Substitutions in a nanobody designed against a bacterial sigma-70 region 2 protein

The target is a bacterial RNA polymerase sigma-70 region 2 domain-containing protein.

Target sequence: MFESYNEIAQKYKKPALKYERSLISLAKKGKKSARDELLYYQIGFLLYRVKNILYPSVLKYYGEDILQECFDLALKKIDTYNLRYRDKKGNLKPVYFRSYIWKGITGVIVSSIKKRKEILFSELSDNYENTI

Starting nanobody, numbered sequentially along the chain: QVQLVESGGGLVQAGGSLRLSCAASGATFQINQMTWFRQAPGKEREFVAAVESFDGETTYLPSVKGRFTISRDNAKNTVYLQMSSLKPEDTAVYYCGGTSIADSTDPEDYDYWGQGTQVTVSS

Backbone model:
């Protein structure tokens, strides 16, 4: 199902935080290669999130579409990532991009489930909806 | 809702071993990293060890590296802290914390906490 994505995820393991933030800085300035490389480093994480949240039947029928929605959110979040973010004490608080997008990715996956009614999923979704 | 429940604390002699458990239940997909902290009386809560759910990466407080081992059983949503070669300075209440933030050692980044389990190491 995700074979080409799995290959990219194997190549693009978690980078050093400083390097990732340099990619974010370049991507904000419009460097397309930096934006693409940054996204590649997120693919393994996004696959993990999609597989961890979706029940098998939803994953089978909608997993690639939902993963694409996650990519779209990640690309949008590049513009809103604050390289100068400070905590309540005023200290710089650099975080991995995947930590920054975590809640947004959850929202995309949950919303996509709610939009896609499944004929055979009512029994499976009882536990799923109760969890969410 | 996520619940974290610690167990396995107790009284042990110096040089002894204990295994702590932290069982997570509820919406556990909200946790990326599970972490052991400890707090001795009159001291701040101190990072001890962490394991990240996504890639299994582990991080240790330098003073416990080589003596403590953190591990995760994904099927049980449970994290373990195997403590060996225990010293009186390891005496503390041990807390399990959960966060979405990778590589955090800052207690203020943790959204979920257990109630703690006492570890007492006698000389």
């Amino acid at each position: 199902m995700f074979e080409s994505y799995n290959e990219i995820a194997q190549k693009y393991k978690k980078p050093a935080l400083k390097y990732e933030r340099s990619l974010i800085s370049l991507a904000k300035k419009g460097k397309k290669s930096a934006r693409d490389e940054l996204l590649y480093y997120q693919i393994g994480f996004l696959l993990y999130r999609v597989k961890n949240i979706l029940y098998p039947s939803v994953l089978k029928y909608y997993g690639e579409d939902i993963l694409q929605e996650c990519f779209d959110l990640a690309l949008k979040k590049i513009d809103t990532y604050n390289l100068r973010y400070r905590d309540k004490k005023g200290n710089l608080k650099p975080v991995y991009f995947r930590s920054y997008i975590w809640k947004g990715i959850t929202g995309v996956i949950v919303s996509s489930i709610k939009k896609r009614k499944e004929i055979l999923f009512s029994e499976l979704s009882d536990n799923y909806e109760n969890t969410i | 809702q996520v619940q974290l429940v610690e167990s396995g604390g107790g009284l042990v002699q110096a040089g002894g071993s204990l295994r702590l458990s932290c069982a997570a239940s509820g919406a556990t997909f909200q946790i990326n990293q599970m972490t052991w902290f400890r707090q001795a009386p009159g001291k701040e809560r101190e990072f001890v060890a962490a394991v990240e759910s996504f890639d299994g990466e582990t991080t240790y407080l330098p003073s416990v590296k080589g003596r403590f081992t953190i591990s995760r059983d994904n099927a049980k949503n449970t994290v373990y802290l195997q403590m060996s070669s225990l010293k009186p300075e390891d005496t503390a209440v041990y807390y399990c914390g959960g966060t979405s933030i990778a590589d955090s050692t800052d207690p203020e980044d943790y959204d979920y906490w257990g109630q703690g389990t006492q570890v007492t190491v006698s000389s």

All structures and effects on binding described here are computed estimates that have not been tested experimentally.

The first variant, p.Asn32Gln/p.Ala102Val, is compared with the starting nanobody as the reference. Asn32 in CDR1 rests against target Trp102, and the backbone of Ala102 in CDR3 hydrogen-bonds to target Ser99. Predicted binding is essentially unchanged, and the reference stands. Gln32 additionally reaches target Arg98 and Val102 reaches target Tyr96, but binder Glu52 loses its salt bridge to Arg98, which may offset these additions.

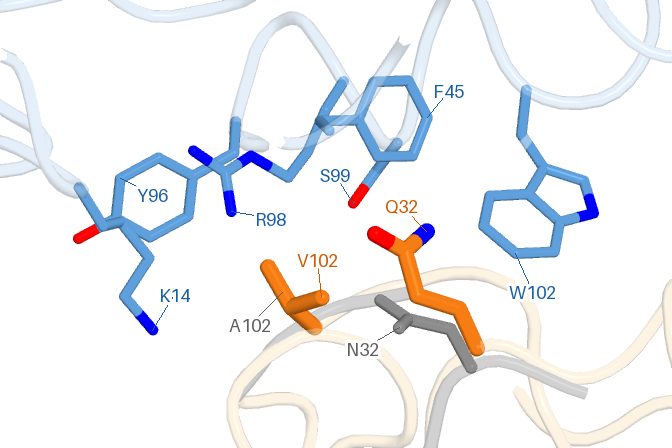
The p.Asn32Gln/p.Ala102Val sites, with old side chains in gray, new ones in orange and target residues, including Tyr96, Arg98, Ser99 and Trp102, in blue. Here and below, any dashes link polar atoms that lie close in one sampled model; only those that persist from model to model count as bonds in the text.

In p.Asp55Glu, a CDR2 aspartate that forms a salt bridge with target Arg98 is lengthened. This is expected to help, and the variant becomes the reference. Glu55 keeps the bridge, while binder Phe29, Ser53 and Ser100 gain contacts with target Val110, Tyr48 and Lys103, respectively. Although binder Glu52 loses its bridges to target Lys14 and Arg98, the longer side chain may let the loops settle more favorably.

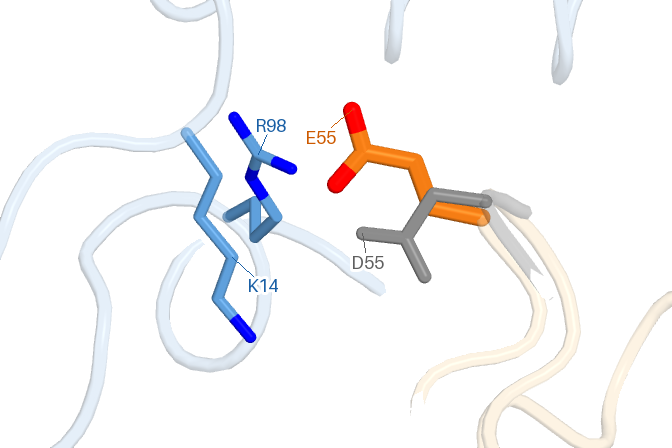
The p.Asp55Glu substitution beside target Lys14 and Arg98.

Next comes p.Ile31Leu/p.Asn32Gln/p.Glu57Ser. In CDR1, Ile31 grazes target Trp102 and Asn32 lies against it, while Glu57 in CDR2 pairs with target Lys14. The result is a predicted gain, and all three substitutions are carried forward. Leu31 and Gln32 meet Trp102 much as before, and Ser57 makes no lasting contact. The contacts do not explain the gain, though the Glu57 salt bridge appears dispensable.

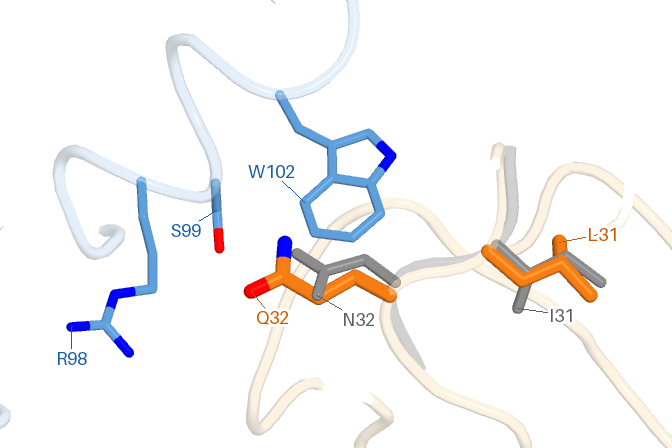
The p.Ile31Leu and p.Asn32Gln substitutions near target Arg98, Ser99 and Trp102.

The variant p.Phe29Ser/p.Ser53Arg/p.Asp106Glu alters each CDR. Phe29 lies against target Ile53, Thr106 and Val110, with its backbone hydrogen-bonded to Arg49. Ser53 hydrogen-bonds to target Tyr48, and Asp106 pairs with target Lys93 while sitting near the like-charged Asp87. By the model, this variant is far less likely to bind, and it is dropped. It cannot be placed reliably on the target. Removing the ring from a largely nonpolar patch and crowding position 53 are both plausible causes.

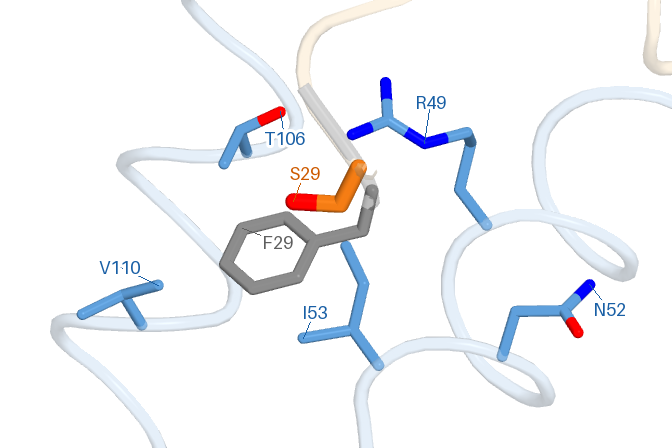
The p.Phe29Ser site with target Arg49, Ile53, Thr106 and Val110.

In p.Ser53Phe/p.Ser100Val, two serines become hydrophobic: Ser53, hydrogen-bonded to target Tyr48, and Ser100 in CDR3, which contacts target Trp102 and Lys103. The pair is expected to hurt, so the reference is retained. Val100 keeps the same neighbors, whereas Phe53 only brushes Tyr48. The ring apparently gives up a hydrogen bond without gaining useful packing.

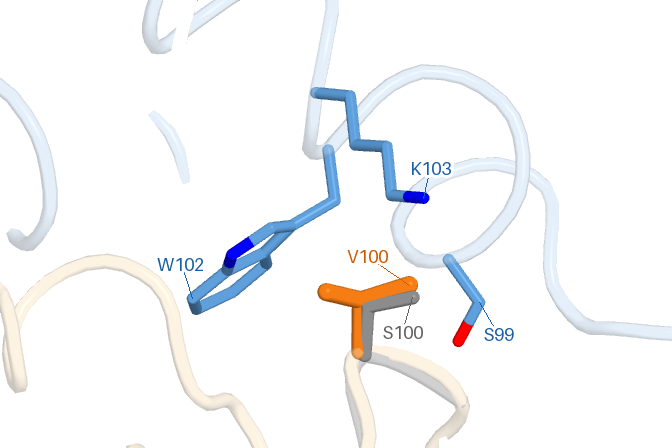
The p.Ser100Val site with target Ser99, Trp102 and Lys103.

With p.Phe29Asp/p.Ala102Asp/p.Asp109Glu, the changes fall on Phe29 at the target's Ile53 patch, Ala102 with its backbone bond to target Ser99, and Asp109 in CDR3, which pairs with target Lys93. A large predicted loss rules this variant out. No dependable binding arrangement emerges. Carboxylates are costly to shield from water, which could count against either new aspartate.

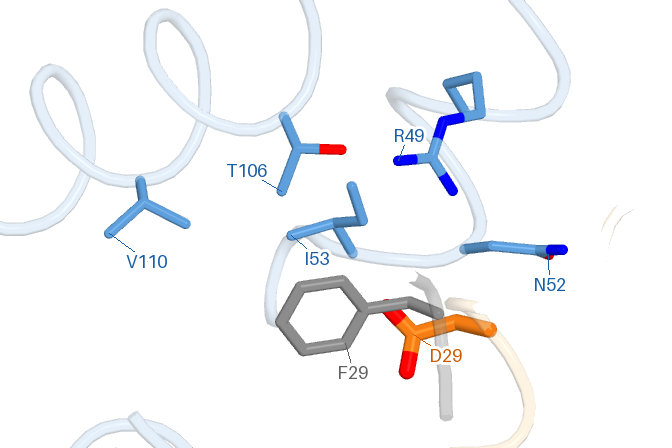
The p.Phe29Asp substitution amid target Arg49, Ile53, Thr106 and Val110.

The variant p.Phe29Trp/p.Ser53Leu/p.Asp106Trp enlarges the residues facing target Ile53, Tyr48 and Lys93, respectively. It is expected to hurt greatly and is not kept. Trp29 still meets Ile53 but loses target Thr106, Val110 and the backbone bond to Arg49. Leu53 scarcely reaches Tyr48, Trp106 has no stable partner, and binder Asp111 loses its salt bridge to target Lys103. Added bulk seems a poor replacement for fit and charge pairing.

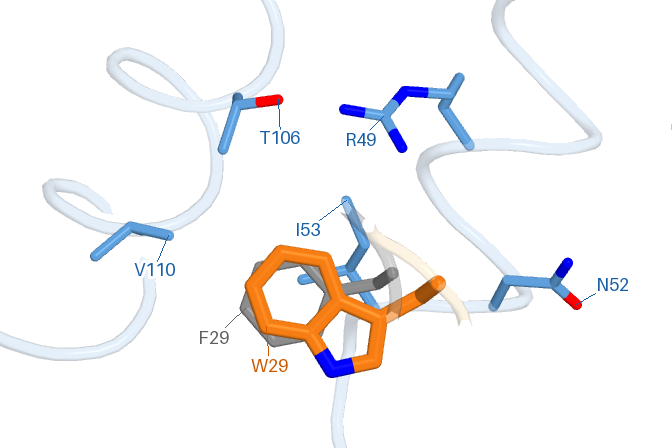
The p.Phe29Trp site and target Arg49, Ile53, Thr106 and Val110.

In p.Ser53Asp/p.Ile101Thr/p.Ala102Gln, the original residues are Ser53, bonded to target Tyr48, and the CDR3 neighbors Ile101 and Ala102, both at target Ser99. The model makes this variant less likely to bind, and the reference stays. Asp53 keeps a hydrogen bond to Tyr48 and adds packing, but the nanobody shifts. Thr101 and Gln102 leave Ser99, and binder Asp103 and Asp106 lose their bridges to target Lys14 and Lys93. New contacts elsewhere apparently do not compensate for the displaced CDR3.

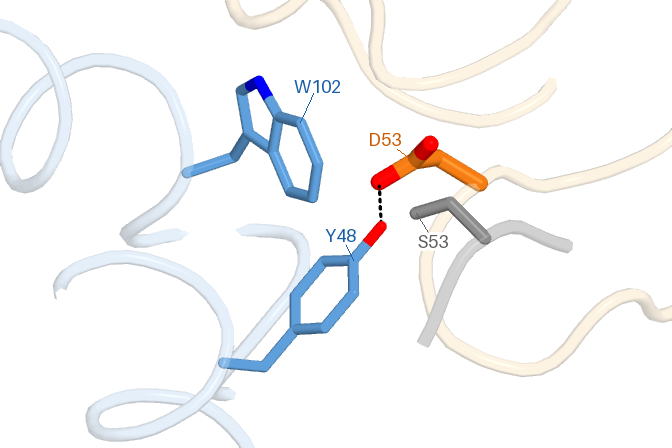
The p.Ser53Asp substitution beside target Tyr48 and Trp102.

The single substitution p.Phe54Arg replaces a CDR2 ring nestled among target Gly44, Phe45, Tyr48 and Arg98. The predicted loss is large, and phenylalanine is retained. The modeled complex becomes uncertain, probably because a positive charge suits neither the aromatic pocket nor the neighboring Arg98.

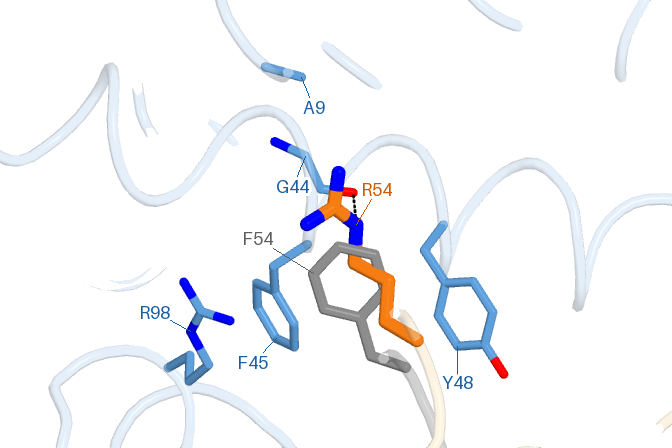
The p.Phe54Arg site with target Gly44, Phe45, Tyr48 and Arg98.

At the same position, p.Phe54Ile exchanges the ring in that pocket for a branched aliphatic side chain. Predicted binding stays about level, leaving the reference in place. Ile54 contacts target Phe45, Tyr48, Arg98 and Trp102 but not Gly44, and binder Ser53 loses its bond to Tyr48. The pocket thus seems to accept nonpolar bulk without requiring a ring.

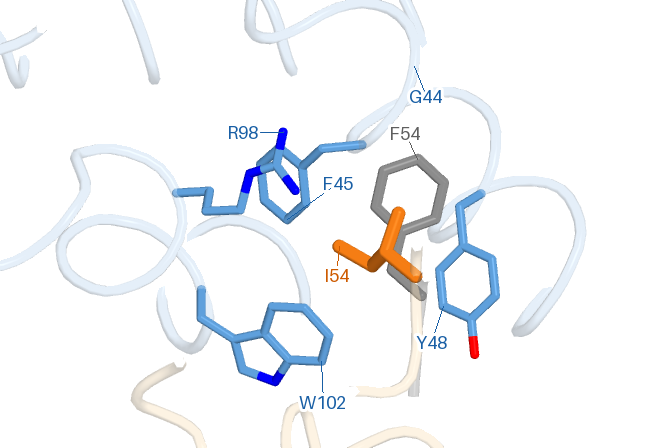
The p.Phe54Ile substitution among target Gly44, Phe45, Tyr48, Arg98 and Trp102.

The variant p.Phe29Leu/p.Ser53Val/p.Asp106Tyr revisits the residues at the target's Ile53 patch, Tyr48 and Lys93. It is much less likely to bind, by the model, and is set aside. Leu29 keeps target Arg49 and Ile53 but misses Thr106 and Val110. Val53 bonds to Tyr48 through its backbone and touches target Trp102, while Tyr106 finds no steady partner. Incomplete coverage of the patch and the missing Lys93 bridge may both contribute.

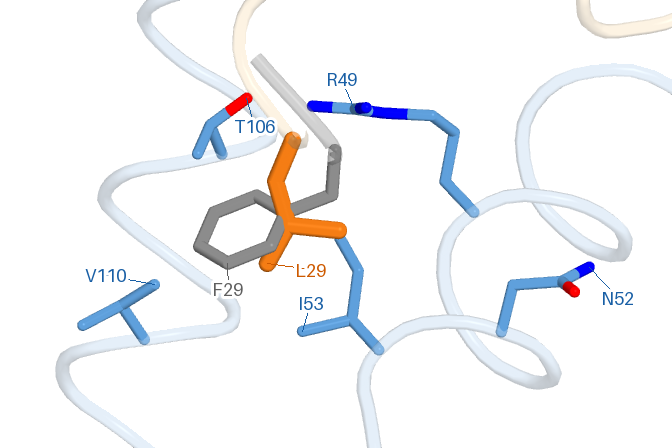
The p.Phe29Leu site with target Arg49, Ile53, Thr106 and Val110.

In p.Leu31Ala/p.Asp111Gly, two side chains are trimmed: Leu31, in glancing contact with target Trp102, and Asp111 in CDR3, paired with target Lys103. This is expected to hurt substantially, and neither change is kept. Ala31 still grazes Trp102, but the salt bridge disappears and the nanobody moves. Binder Gln30 now meets target Tyr48 and Arg49, while Phe29 loses Arg49, Ile53 and Thr106. Either original residue may help hold the loops in position.

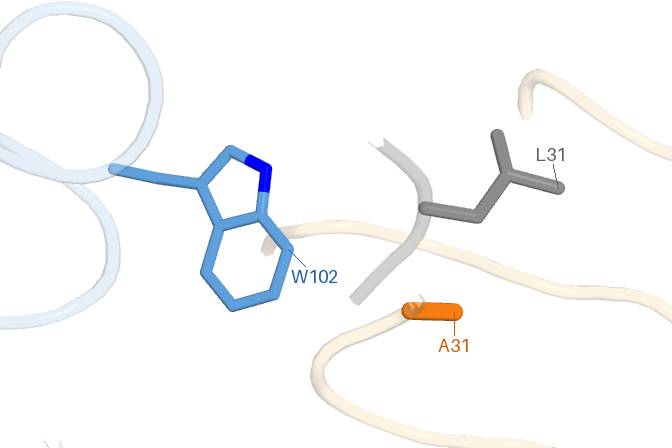
The p.Leu31Ala substitution next to target Trp102.

With p.Ser53Arg/p.Asp103Glu, the residues changed are Ser53, bonded to target Tyr48, and Asp103 in CDR3, paired with target Lys14. A loss is predicted, so the reference holds. Glu103 preserves the bridge and adds target Tyr96, but Arg53 makes only marginal contact with Tyr48. Binder Phe54 and Asp111 also lose target Arg98 and Lys103, respectively. The arginine is the likelier cause, although the two effects are not separated.

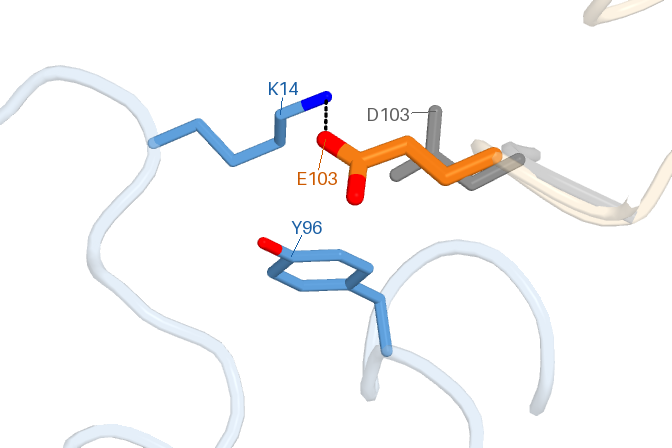
The p.Asp103Glu site with target Lys14 and Tyr96.

The variant p.Gln30Ile/p.Ala102Leu changes two residues that hydrogen-bond through their backbones, Gln30 in CDR1 to target Trp102 and Ala102 to target Ser99. By the model it is more likely to bind, and it becomes the reference. Both bonds persist, and Leu102 now lies against target Lys14, Tyr96 and Arg98. Packing with the ring and the aliphatic stems of these residues may outweigh the loss of Arg98 contacts from binder Phe54 and Glu55 and of the Ser99 contact from Ile101. Ile30 could also contribute.

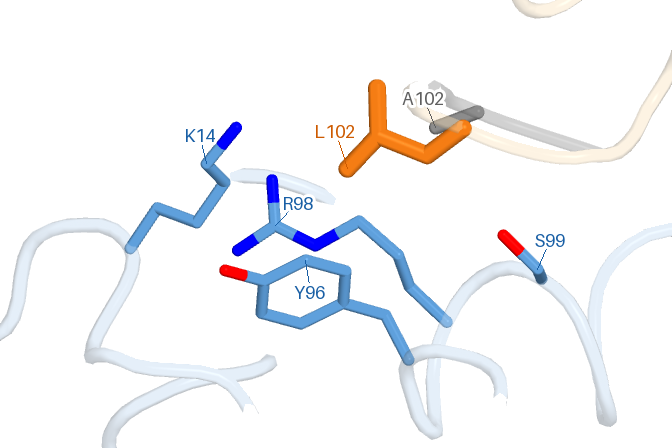
The p.Ala102Leu substitution with target Lys14, Tyr96, Arg98 and Ser99.

In p.Leu31Ile/p.Phe54Lys, Leu31 sits at the edge of target Trp102, and Phe54 rests against target Gly44, Phe45 and Tyr48. The variant brings a large predicted loss and is discarded. Its placement is unreliable. Since Ile31 was accommodated in the starting design, the positive charge in the aromatic pocket is the stronger suspect.

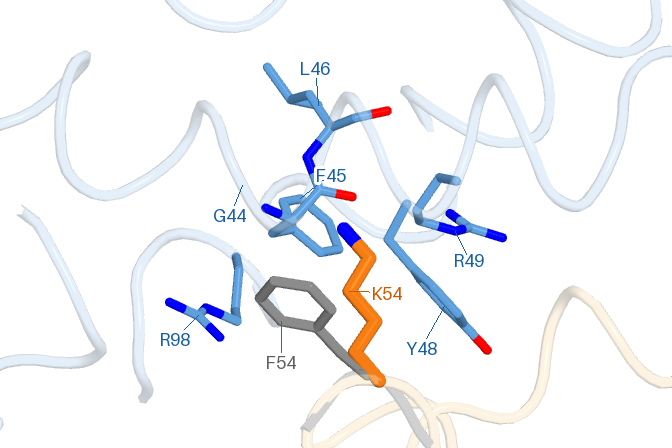
The p.Phe54Lys substitution laid onto the earlier design's pose, near target Gly44, Phe45, Tyr48 and Arg98.

On its own, p.Ser53Arg replaces a serine that now only skims target Tyr48 and Trp102. It is expected to hurt severely, and serine stays. Arg53 hardly meets Tyr48, and binder Phe29 picks up target Tyr128. The contacts explain little, but a long, positive side chain may disturb CDR2 or be repelled by this basic surface.

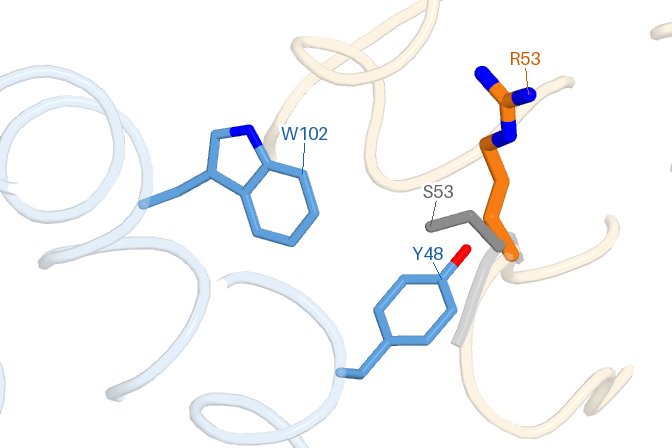
The p.Ser53Arg site beside target Tyr48 and Trp102.

The variant p.Asp103Trp/p.Asp109Trp replaces the CDR3 aspartates paired with target Lys14 and Lys93. The model rates it far less likely to bind, and it is not adopted. No well-defined complex is obtained, plausibly because the bulky, neutral rings cannot form the salt bridges.

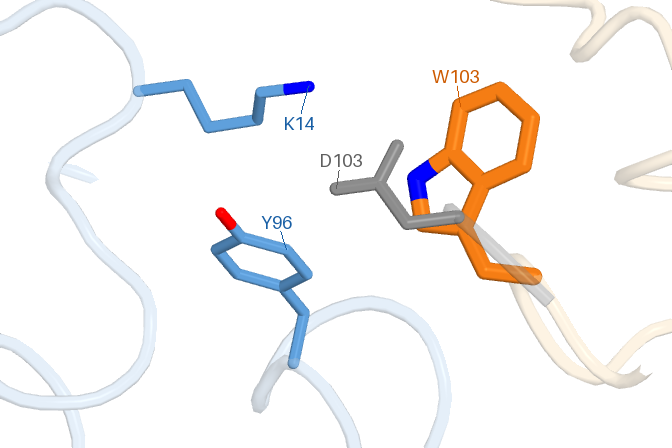
The p.Asp103Trp substitution near target Lys14 and Tyr96.

In p.Ser53Tyr/p.Phe54Met/p.Asp111Tyr, Ser53 lightly contacts target Tyr48 and Trp102, Phe54 occupies the pocket at target Phe45, and Asp111 pairs with target Lys103. The predicted loss is large, so the reference is unchanged. The model finds no convincing placement. Bulk at position 53 and removal of the acid at 111 both recall earlier losses, leaving the effect of Met54 unresolved.

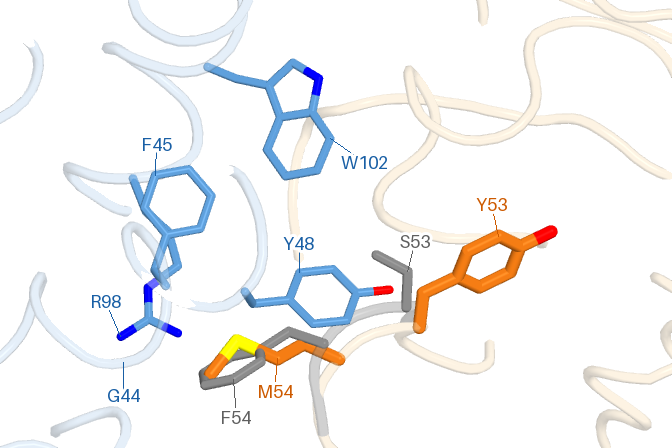
The p.Ser53Tyr and p.Phe54Met substitutions with target Phe45, Tyr48, Arg98 and Trp102.

The best design overall is p.Gln30Ile/p.Ile31Leu/p.Asn32Gln/p.Asp55Glu/p.Glu57Ser/p.Ala102Leu. It has a confidently modeled interface and is predicted to be far more likely to bind than the starting nanobody.

Final sequence: QVQLVESGGGLVQAGGSLRLSCAASGATFILQQMTWFRQAPGKEREFVAAVESFEGSTTYLPSVKGRFTISRDNAKNTVYLQMSSLKPEDTAVYYCGGTSILDSTDPEDYDYWGQGTQVTVSS

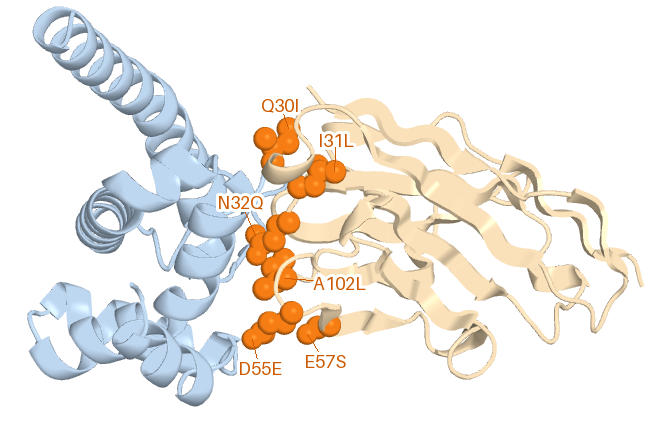
The whole final complex, with the target in pale blue, the binder in pale orange and side chains that differ from the start as orange spheres.

For this target, the predictions favor well-fitted nonpolar side chains at three binder positions: phenylalanine at 29 against target Ile53, Thr106 and Val110, phenylalanine or isoleucine at 54 against target Phe45 and Tyr48, and leucine at 102 against target Lys14, Tyr96 and Arg98. Binder Gln32 and Ser100 lie against target Trp102, and the backbones of residues 29, 30 and 102 hydrogen-bond to target Arg49, Trp102 and Ser99. Acidic residues are favored at 103, 109 and 111, opposite target Lys14, Lys93 and Lys103, and glutamate is preferred to aspartate at 55.

The predictions also favor keeping a small serine at 53 and avoiding positive charge at 53 or 54, polar residues at 29 or 102, and aromatic replacements for the CDR3 aspartates. Only p.Asp55Glu, p.Ser53Arg, p.Phe54Arg and p.Phe54Ile are modeled singly, so the other preferences are inferred from combined substitutions and are less certain.